An aspartate in a loop of the target, flanked by a second aspartate and a tyrosine, was the landmark of this site. The target was a VOC domain-containing protein from Gammaproteobacteria, and the binder was a nanobody, numbered here sequentially along its chain. All structures and binding outcomes below came from computation, and none was measured.

Target sequence: MHLDHTVVPSHDSQHAAAFYEDILGLENLGYYSPFYAVAVDDYLKLLFINKDQVDSRHYAFIVSEQEYERIFNRIKSNPTIDFGDSPSDRHNKQIYHSDKRTGFYFDDDDGHILEVIKIEH

Starting nanobody: QVQLQESGGGLVQPGGSLRLSCAASGSPVSKYNAGWYRQAPGKQREPVAISLRGGSTMYAEPVKGRFTISRDNAQNKVYLQMNSLKPEDTAVYYCWLFLKETEERSWGQGTQVTVSS

That aspartate, the target's Asp42, met the binder's CDR2. The binder's framework lay against the target strand running from Leu29 to Tyr32, while CDR3 reached the target's Glu27 and the helical Arg70 and Arg74. Each mutant was built from the current lead, initially the starting nanobody, and compared with it.

The first mutant put proline in place of Ser56 in CDR2 and tryptophan in place of Phe98 in CDR3. The serine had hydrogen-bonded to the target's Asp4 and Lys45 and rested on Tyr43; the phenylalanine had lain against Glu27. Predicted recognition of the target improved, and this became the current lead. Pro56 kept only the Tyr43 contact, Trp98 stayed on Glu27, and the binder's Lys100 left the target's Asp41. A stiffer loop or a broader aromatic face may have helped, but the changes were not separated.

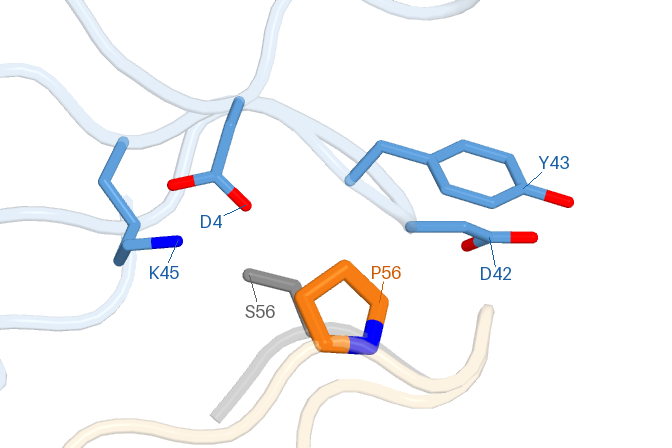
Proline in place of Ser56 near the target's Asp4, Tyr43 and Lys45, with the old side chain gray, the new one orange and target residues blue. Here and below, any dashes link polar atoms that lie close in one sampled model; the text follows the consensus of the predictions, so the two can differ.

Next came three CDR2 changes: isoleucine in place of Leu52, threonine in place of Pro56 and glutamine in place of Tyr59. Leu52 had nestled against the target's Asp42, Tyr43 and Lys45, Pro56 had touched Tyr43, and Tyr59 had grazed the target's Tyr32. The computed call was far worse. Ile52 touched Leu29 and Asp42 instead, Thr56 hydrogen-bonded to Lys45, and Gln59 remained peripheral. The binder's Tyr37 lost its hydrogen bond to the target's Leu29 backbone, suggesting that the nanobody sat less snugly.

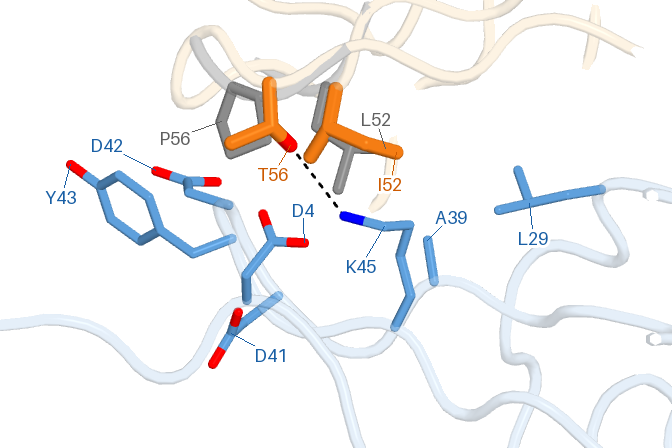
Isoleucine in place of Leu52 and threonine in place of Pro56, with the target's Leu29, Asp42, Tyr43 and Lys45.

Another mutant had valine in place of Ile50, alanine in place of Arg53 and isoleucine in place of Thr102. In CDR2, Ile50 had covered the target's Leu29 and Arg53 had formed a salt bridge with Asp42; Thr102 in CDR3 had no lasting contact. The model estimated that the trio boosted binding, and it became the current lead. Val50 and Ala53 still touched their partners, and Ile102 stayed free. The binder's Lys100 switched its salt bridge from Glu67 to Asp42, and its Asn33 gained a hydrogen bond to the Asp41 backbone. Smaller side chains perhaps let the surfaces settle together.

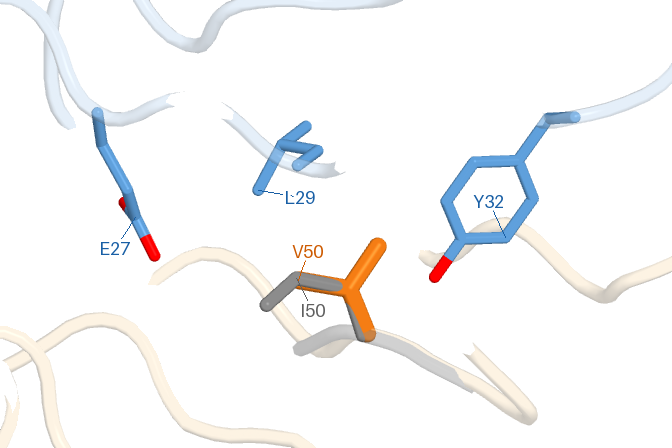
Valine in place of Ile50, with the target's Glu27, Leu29 and Tyr32.

Isoleucine in place of Pro28 in CDR1 was then combined with serine in place of Glu101 and lysine in place of Arg105 in CDR3. Pro28 had made no regular contact, Glu101 had brushed the target's Arg70, and Arg105 had both paired with Glu27 and hydrogen-bonded to the Asn28 backbone. In the model, these changes appeared to have little effect on binding, so the current lead stayed. Ile28 and Ser101 remained marginal, and Lys105 kept only the backbone bond. The binder's Lys100 also lost its bridge to Asp42, so neither salt bridge seemed decisive.

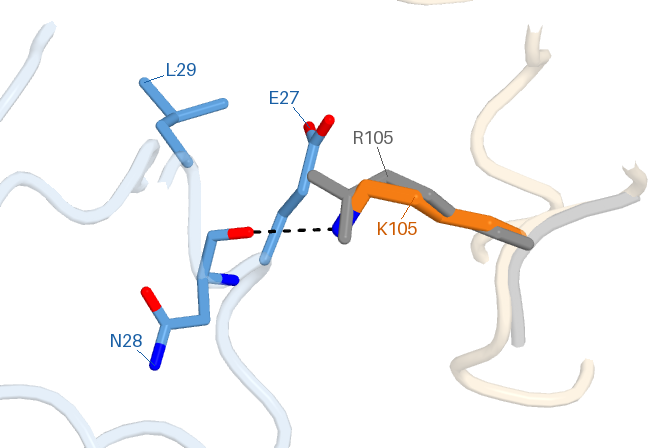
Lysine in place of Arg105, with the target's Glu27, Asn28 and Leu29.

Serine in place of Glu101 and lysine in place of Arg105 were also tried as a pair, again altering the contacts with the target's Arg70, Glu27 and Asn28. Predicted binding was preserved, and the pair was not adopted. Lys105 again held just the Asn28 backbone, while the binder's Lys100 moved from Asp42 back to Glu67. Comparison with the previous mutant suggested that Ile28 had made little difference.

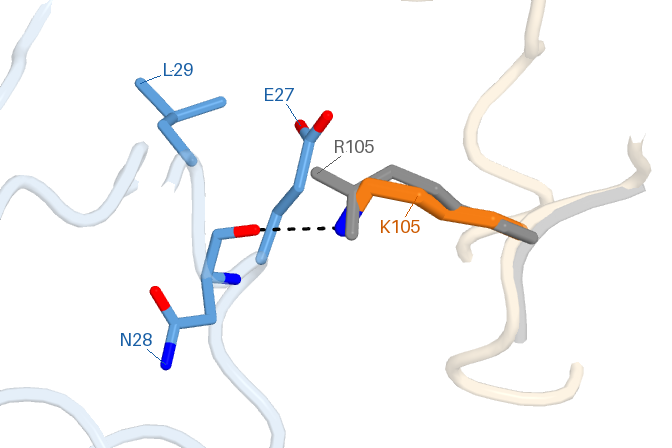
Lysine in place of Arg105 beside the target strand from Glu27 to Leu29.

Asparagine in place of Trp96, a CDR3 residue that had leaned on the target's Glu27, was paired with serine in place of Glu101, at the edge of Arg70. Think of this as a large predicted downgrade to binding. No reliable pose emerged, so there were no new contacts to read. Since Ser101 had been tolerated, losing the large ring was the likelier cause in this background.

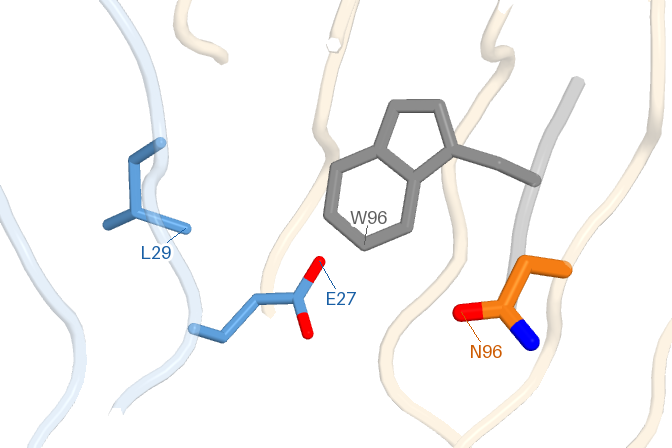
Asparagine in place of Trp96, with the target's Glu27 and Leu29.

Asparagine in place of Trp96 was next joined by lysine in place of Arg105; both old residues had contacted the target's Glu27. Modelled recognition was far poorer than in the current lead. Asn96 hardly reached Glu27, and Lys105 paired with it but let go of the Asn28 backbone. The binder's Asn33 traded its bonds to Glu27 and Asp41 for one to Asp42, its Trp98 lost a contact with Leu26, and its Lys100 gained a bridge to Glu67. The interface seemed to have shifted unfavorably in this combination.

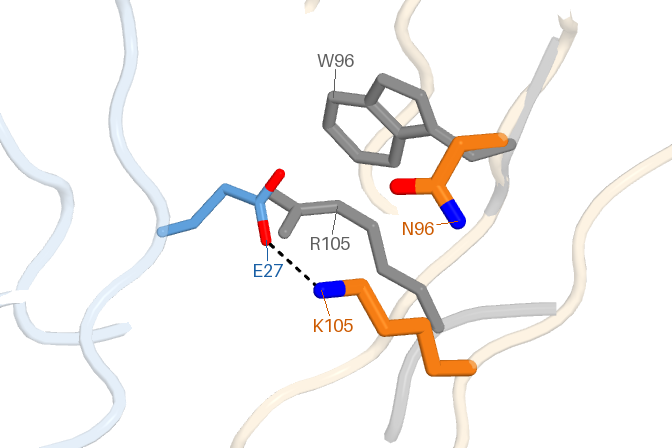
Lysine in place of Arg105 and asparagine in place of Trp96 near the target's Glu27, with the old binder laid onto the new pose.

A further mutant combined asparagine in place of Trp96, serine in place of Glu101 and lysine in place of Arg105, altering the residues facing the target's Glu27, Arg70 and Asn28. The predicted call was far worse, with no trustworthy pose. The latter two changes had been neutral together, which implicated Asn96 within this particular sequence.

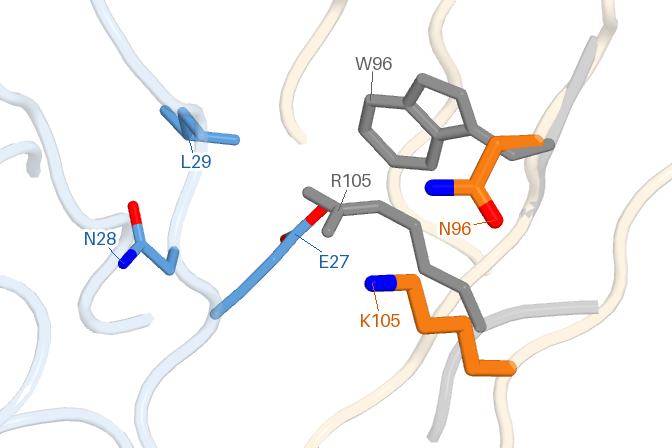
Lysine in place of Arg105 and asparagine in place of Trp96 near the target's Glu27, Asn28 and Leu29, with the mutant laid onto the earlier pose.

Leucine in place of Gly54, methionine in place of Tyr59 and tyrosine in place of Glu103 followed. Gly54 in CDR2 had hydrogen-bonded backbone to backbone with the target's Asp42, and Tyr59 had skimmed the target's Tyr32. Glu103 in CDR3 had rested on Gly25 and formed salt bridges with Arg70 and Arg74. The model estimated sharply diminished binding and could not place the nanobody with confidence. Crowding the glycine turn or removing the charge facing the arginines could each have been responsible.

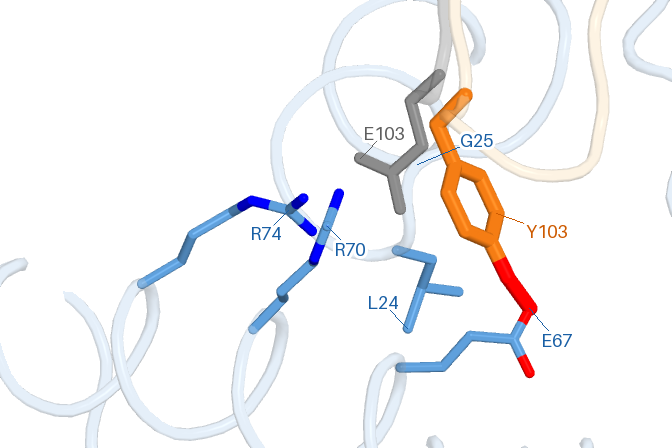
Tyrosine in place of Glu103, with the target's Gly25, Arg70 and Arg74.

Valine in place of Leu52 came with proline in place of Gly54, both at the target's Asp42 loop, where the leucine had also touched Tyr43 and Lys45. The pair appeared to impair predicted binding severely, leaving no dependable pose. Valine has a shorter reach, and proline lacks an amide hydrogen and restricts the backbone, so either might have spoiled the fit.

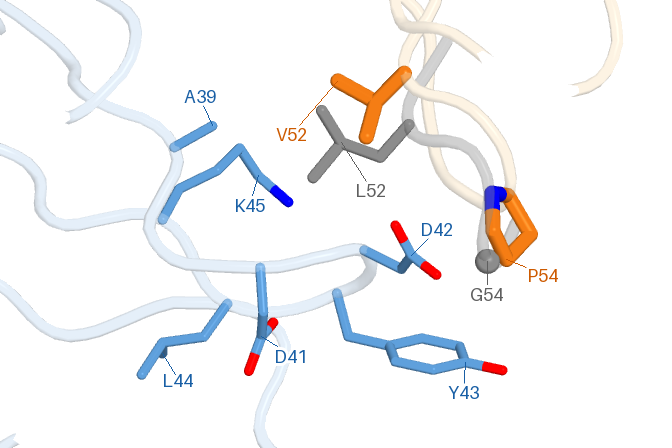
Valine in place of Leu52 and proline in place of Gly54, with the target's Asp42, Tyr43 and Lys45.

The next mutant carried asparagine in place of Ala53, which had sat against the target's Asp42, and tryptophan in place of Tyr59, on the fringe of the target's Tyr32. Computed binding was badly impaired. Both new residues kept the old contacts, and only the bridge from the binder's Lys100 to Asp42 disappeared. Neutral mutants had lost that too, so the contacts did not explain the drop.

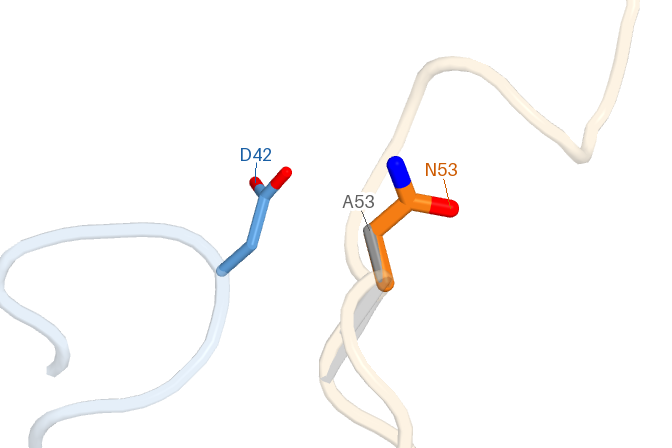
Asparagine in place of Ala53 beside the target's Asp42.

Proline in place of Gly54 was then paired with threonine in place of Glu103, changing the partners of the target's Asp42 backbone and of its Arg70 and Arg74. This amounted to a steep downgrade in expected binding, and the pose was uncertain. A short, neutral threonine cannot form salt bridges, though the proline alone might have accounted for the loss.

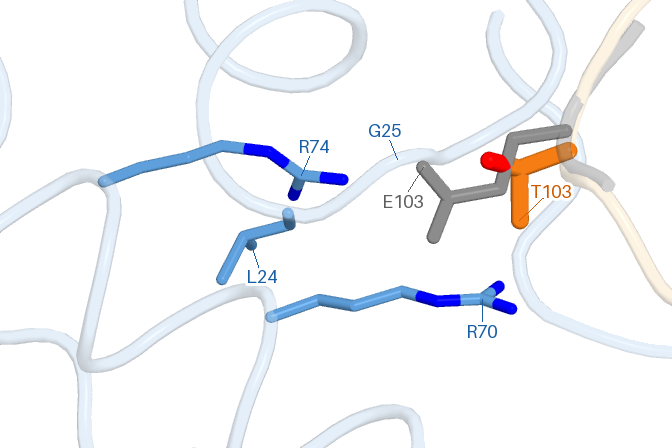
Threonine in place of Glu103, with the target's Gly25, Arg70 and Arg74.

Serine in place of Pro56, which had rested on the target's Tyr43, was tried with aspartate in place of Glu101, which had skirted Arg70. Predicted recognition was about equal to that of the current lead, which was retained. Ser56 recovered its hydrogen bonds to Asp4 and Lys45, Asp101 bonded to Arg70 through the backbone, and the binder's Lys100 lost its bridge to Asp42. Polar bonds and nonpolar contact seemed roughly interchangeable at position 56.

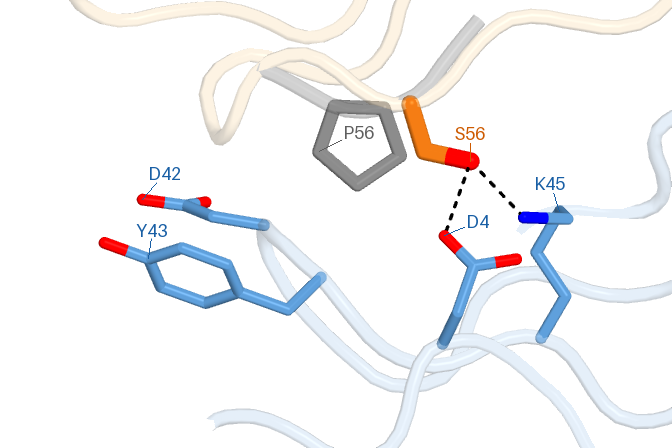
Serine in place of Pro56, with the target's Asp4, Tyr43 and Lys45.

Phenylalanine in place of Leu52 was combined with asparagine in place of Arg105. The leucine had fitted against the target's Asp42, Tyr43 and Lys45, and the arginine had held Glu27 and Asn28. The modelled call was far worse, without a credible pose. The rigid ring may have fitted poorly, or the lost positive charge near Glu27 may have mattered.

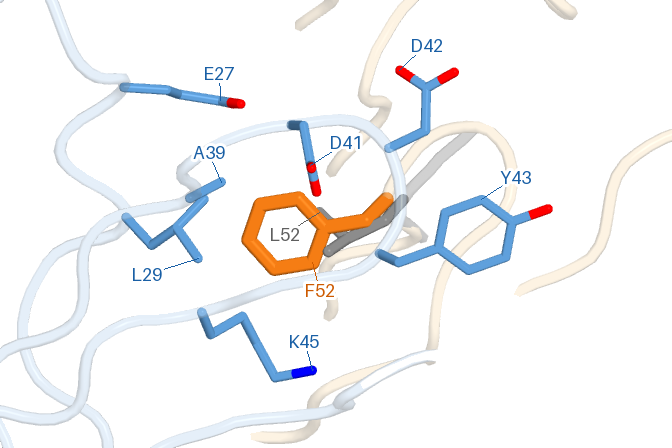
Phenylalanine in place of Leu52 near the target's Asp42, Tyr43 and Lys45, with the mutant laid onto the earlier pose.

Methionine in place of Val50 and leucine in place of Met58 altered CDR2 residues that had covered, respectively, the target's Leu29 and its Tyr32 and Lys45. The model estimated that they greatly diminished binding. Met50 still met Leu29, but Leu58 touched only Tyr32. The binder's Asn33 lost its bond to the Asp41 backbone, and its Trp98 left Leu26. Side-chain shape, beyond mere hydrophobicity, probably mattered here.

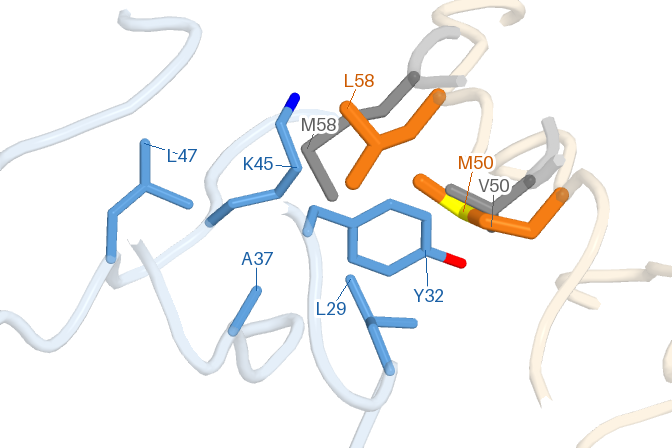
Leucine in place of Met58 and methionine in place of Val50, with the target's Leu29, Tyr32 and Lys45.

Phenylalanine in place of Gly54 and arginine in place of Gly55 enlarged the CDR2 turn, where the first glycine had bonded to the target's Asp42 backbone and the second had grazed that residue. They appeared to impair predicted binding heavily, and no convincing pose was found. The turn probably needed glycine's small size or backbone freedom.

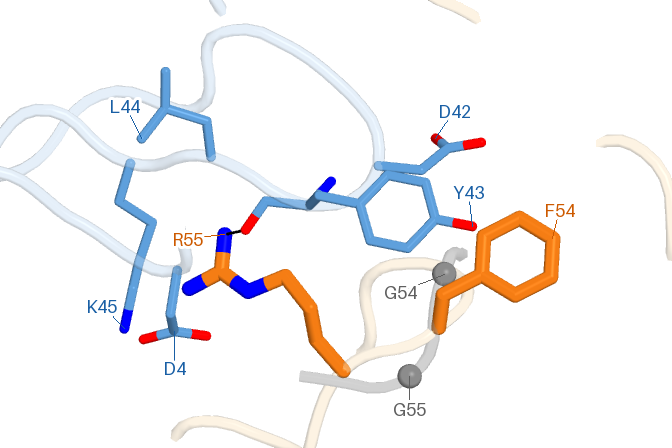
Arginine in place of Gly55 and phenylalanine in place of Gly54, with the target's Asp42, Tyr43 and Lys45.

Histidine in place of the binder's Tyr32, a CDR1 residue without lasting target contact, was combined with asparagine in place of Trp96 and lysine in place of Arg105. Both CDR3 residues had touched the target's Glu27, and the arginine had also bonded to Asn28. Predicted binding was improved, and this mutant became the current lead. Asn96 only brushed Glu27, while Lys105 lay against it and held the Asn28 backbone. The binder's Leu52 gained contact with Ala39, although its Asn33 lost the Asp41 bond and its Lys100 the Asp42 bridge. The same CDR3 pair had fared far worse without His32, so the histidine made the difference. It had no steady target contact itself, and any effect on loop shape remained conjecture.

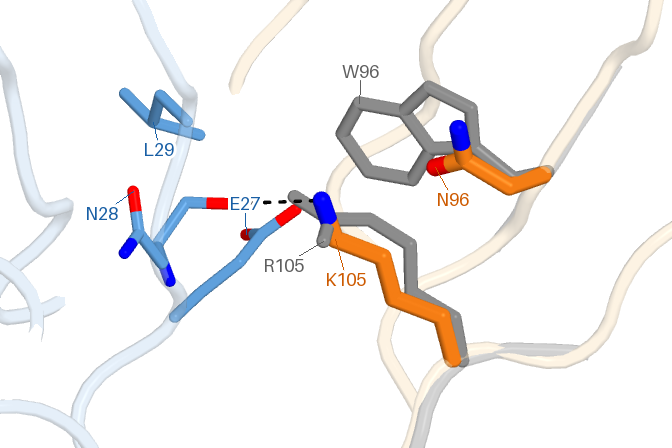
Lysine in place of Arg105 and asparagine in place of Trp96, with the target's Glu27, Asn28 and Leu29.

That mutant was the best overall, with a confidently modelled interface and predicted binding far better than at the start. It carried His32, Val50, Ala53, Pro56, Asn96, Trp98, Ile102 and Lys105.

Final sequence: QVQLQESGGGLVQPGGSLRLSCAASGSPVSKHNAGWYRQAPGKQREPVAVSLAGGPTMYAEPVKGRFTISRDNAQNKVYLQMNSLKPEDTAVYYCNLWLKEIEEKSWGQGTQVTVSS

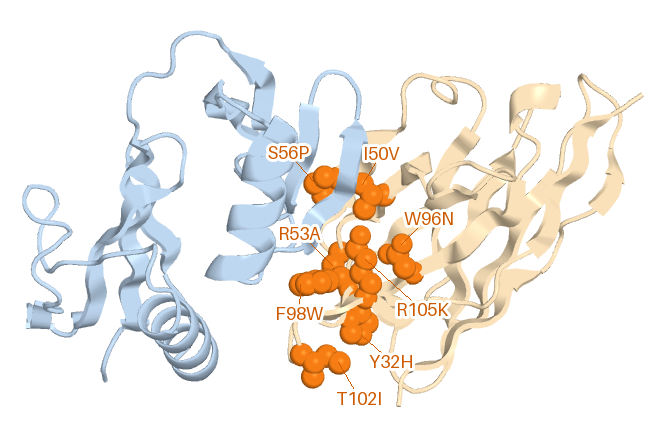
The whole final complex, with the target pale blue, the binder pale orange and the side chains that differ from the start as orange spheres.

The predictions favored a close-fitting CDR2: leucine at 52 against the target's Ala39, Asp42, Tyr43 and Lys45, alanine at 53, and glycine at 54 for the backbone bond to Asp42. Position 56 accepted proline or serine. Along the target strand, they favored Val50 on Leu29 and Met58 on Tyr32 and Lys45, beside the untested framework contacts of Tyr37 and Pro47. The target's Glu27 was best served by the binder's Asn33, an aromatic at 98 and lysine or arginine at 105, while its Arg70 and Arg74 suited glutamate at 103. Position 101 was permissive, and the salt bridges of Lys100 seemed dispensable.

The predictions argued against replacing the binder's Leu52, Gly54, Tyr59 or Glu103, or pairing Met50 with Leu58, although these positions were only ever changed alongside others. They favored keeping tryptophan at 96 unless asparagine there came with His32 and Lys105.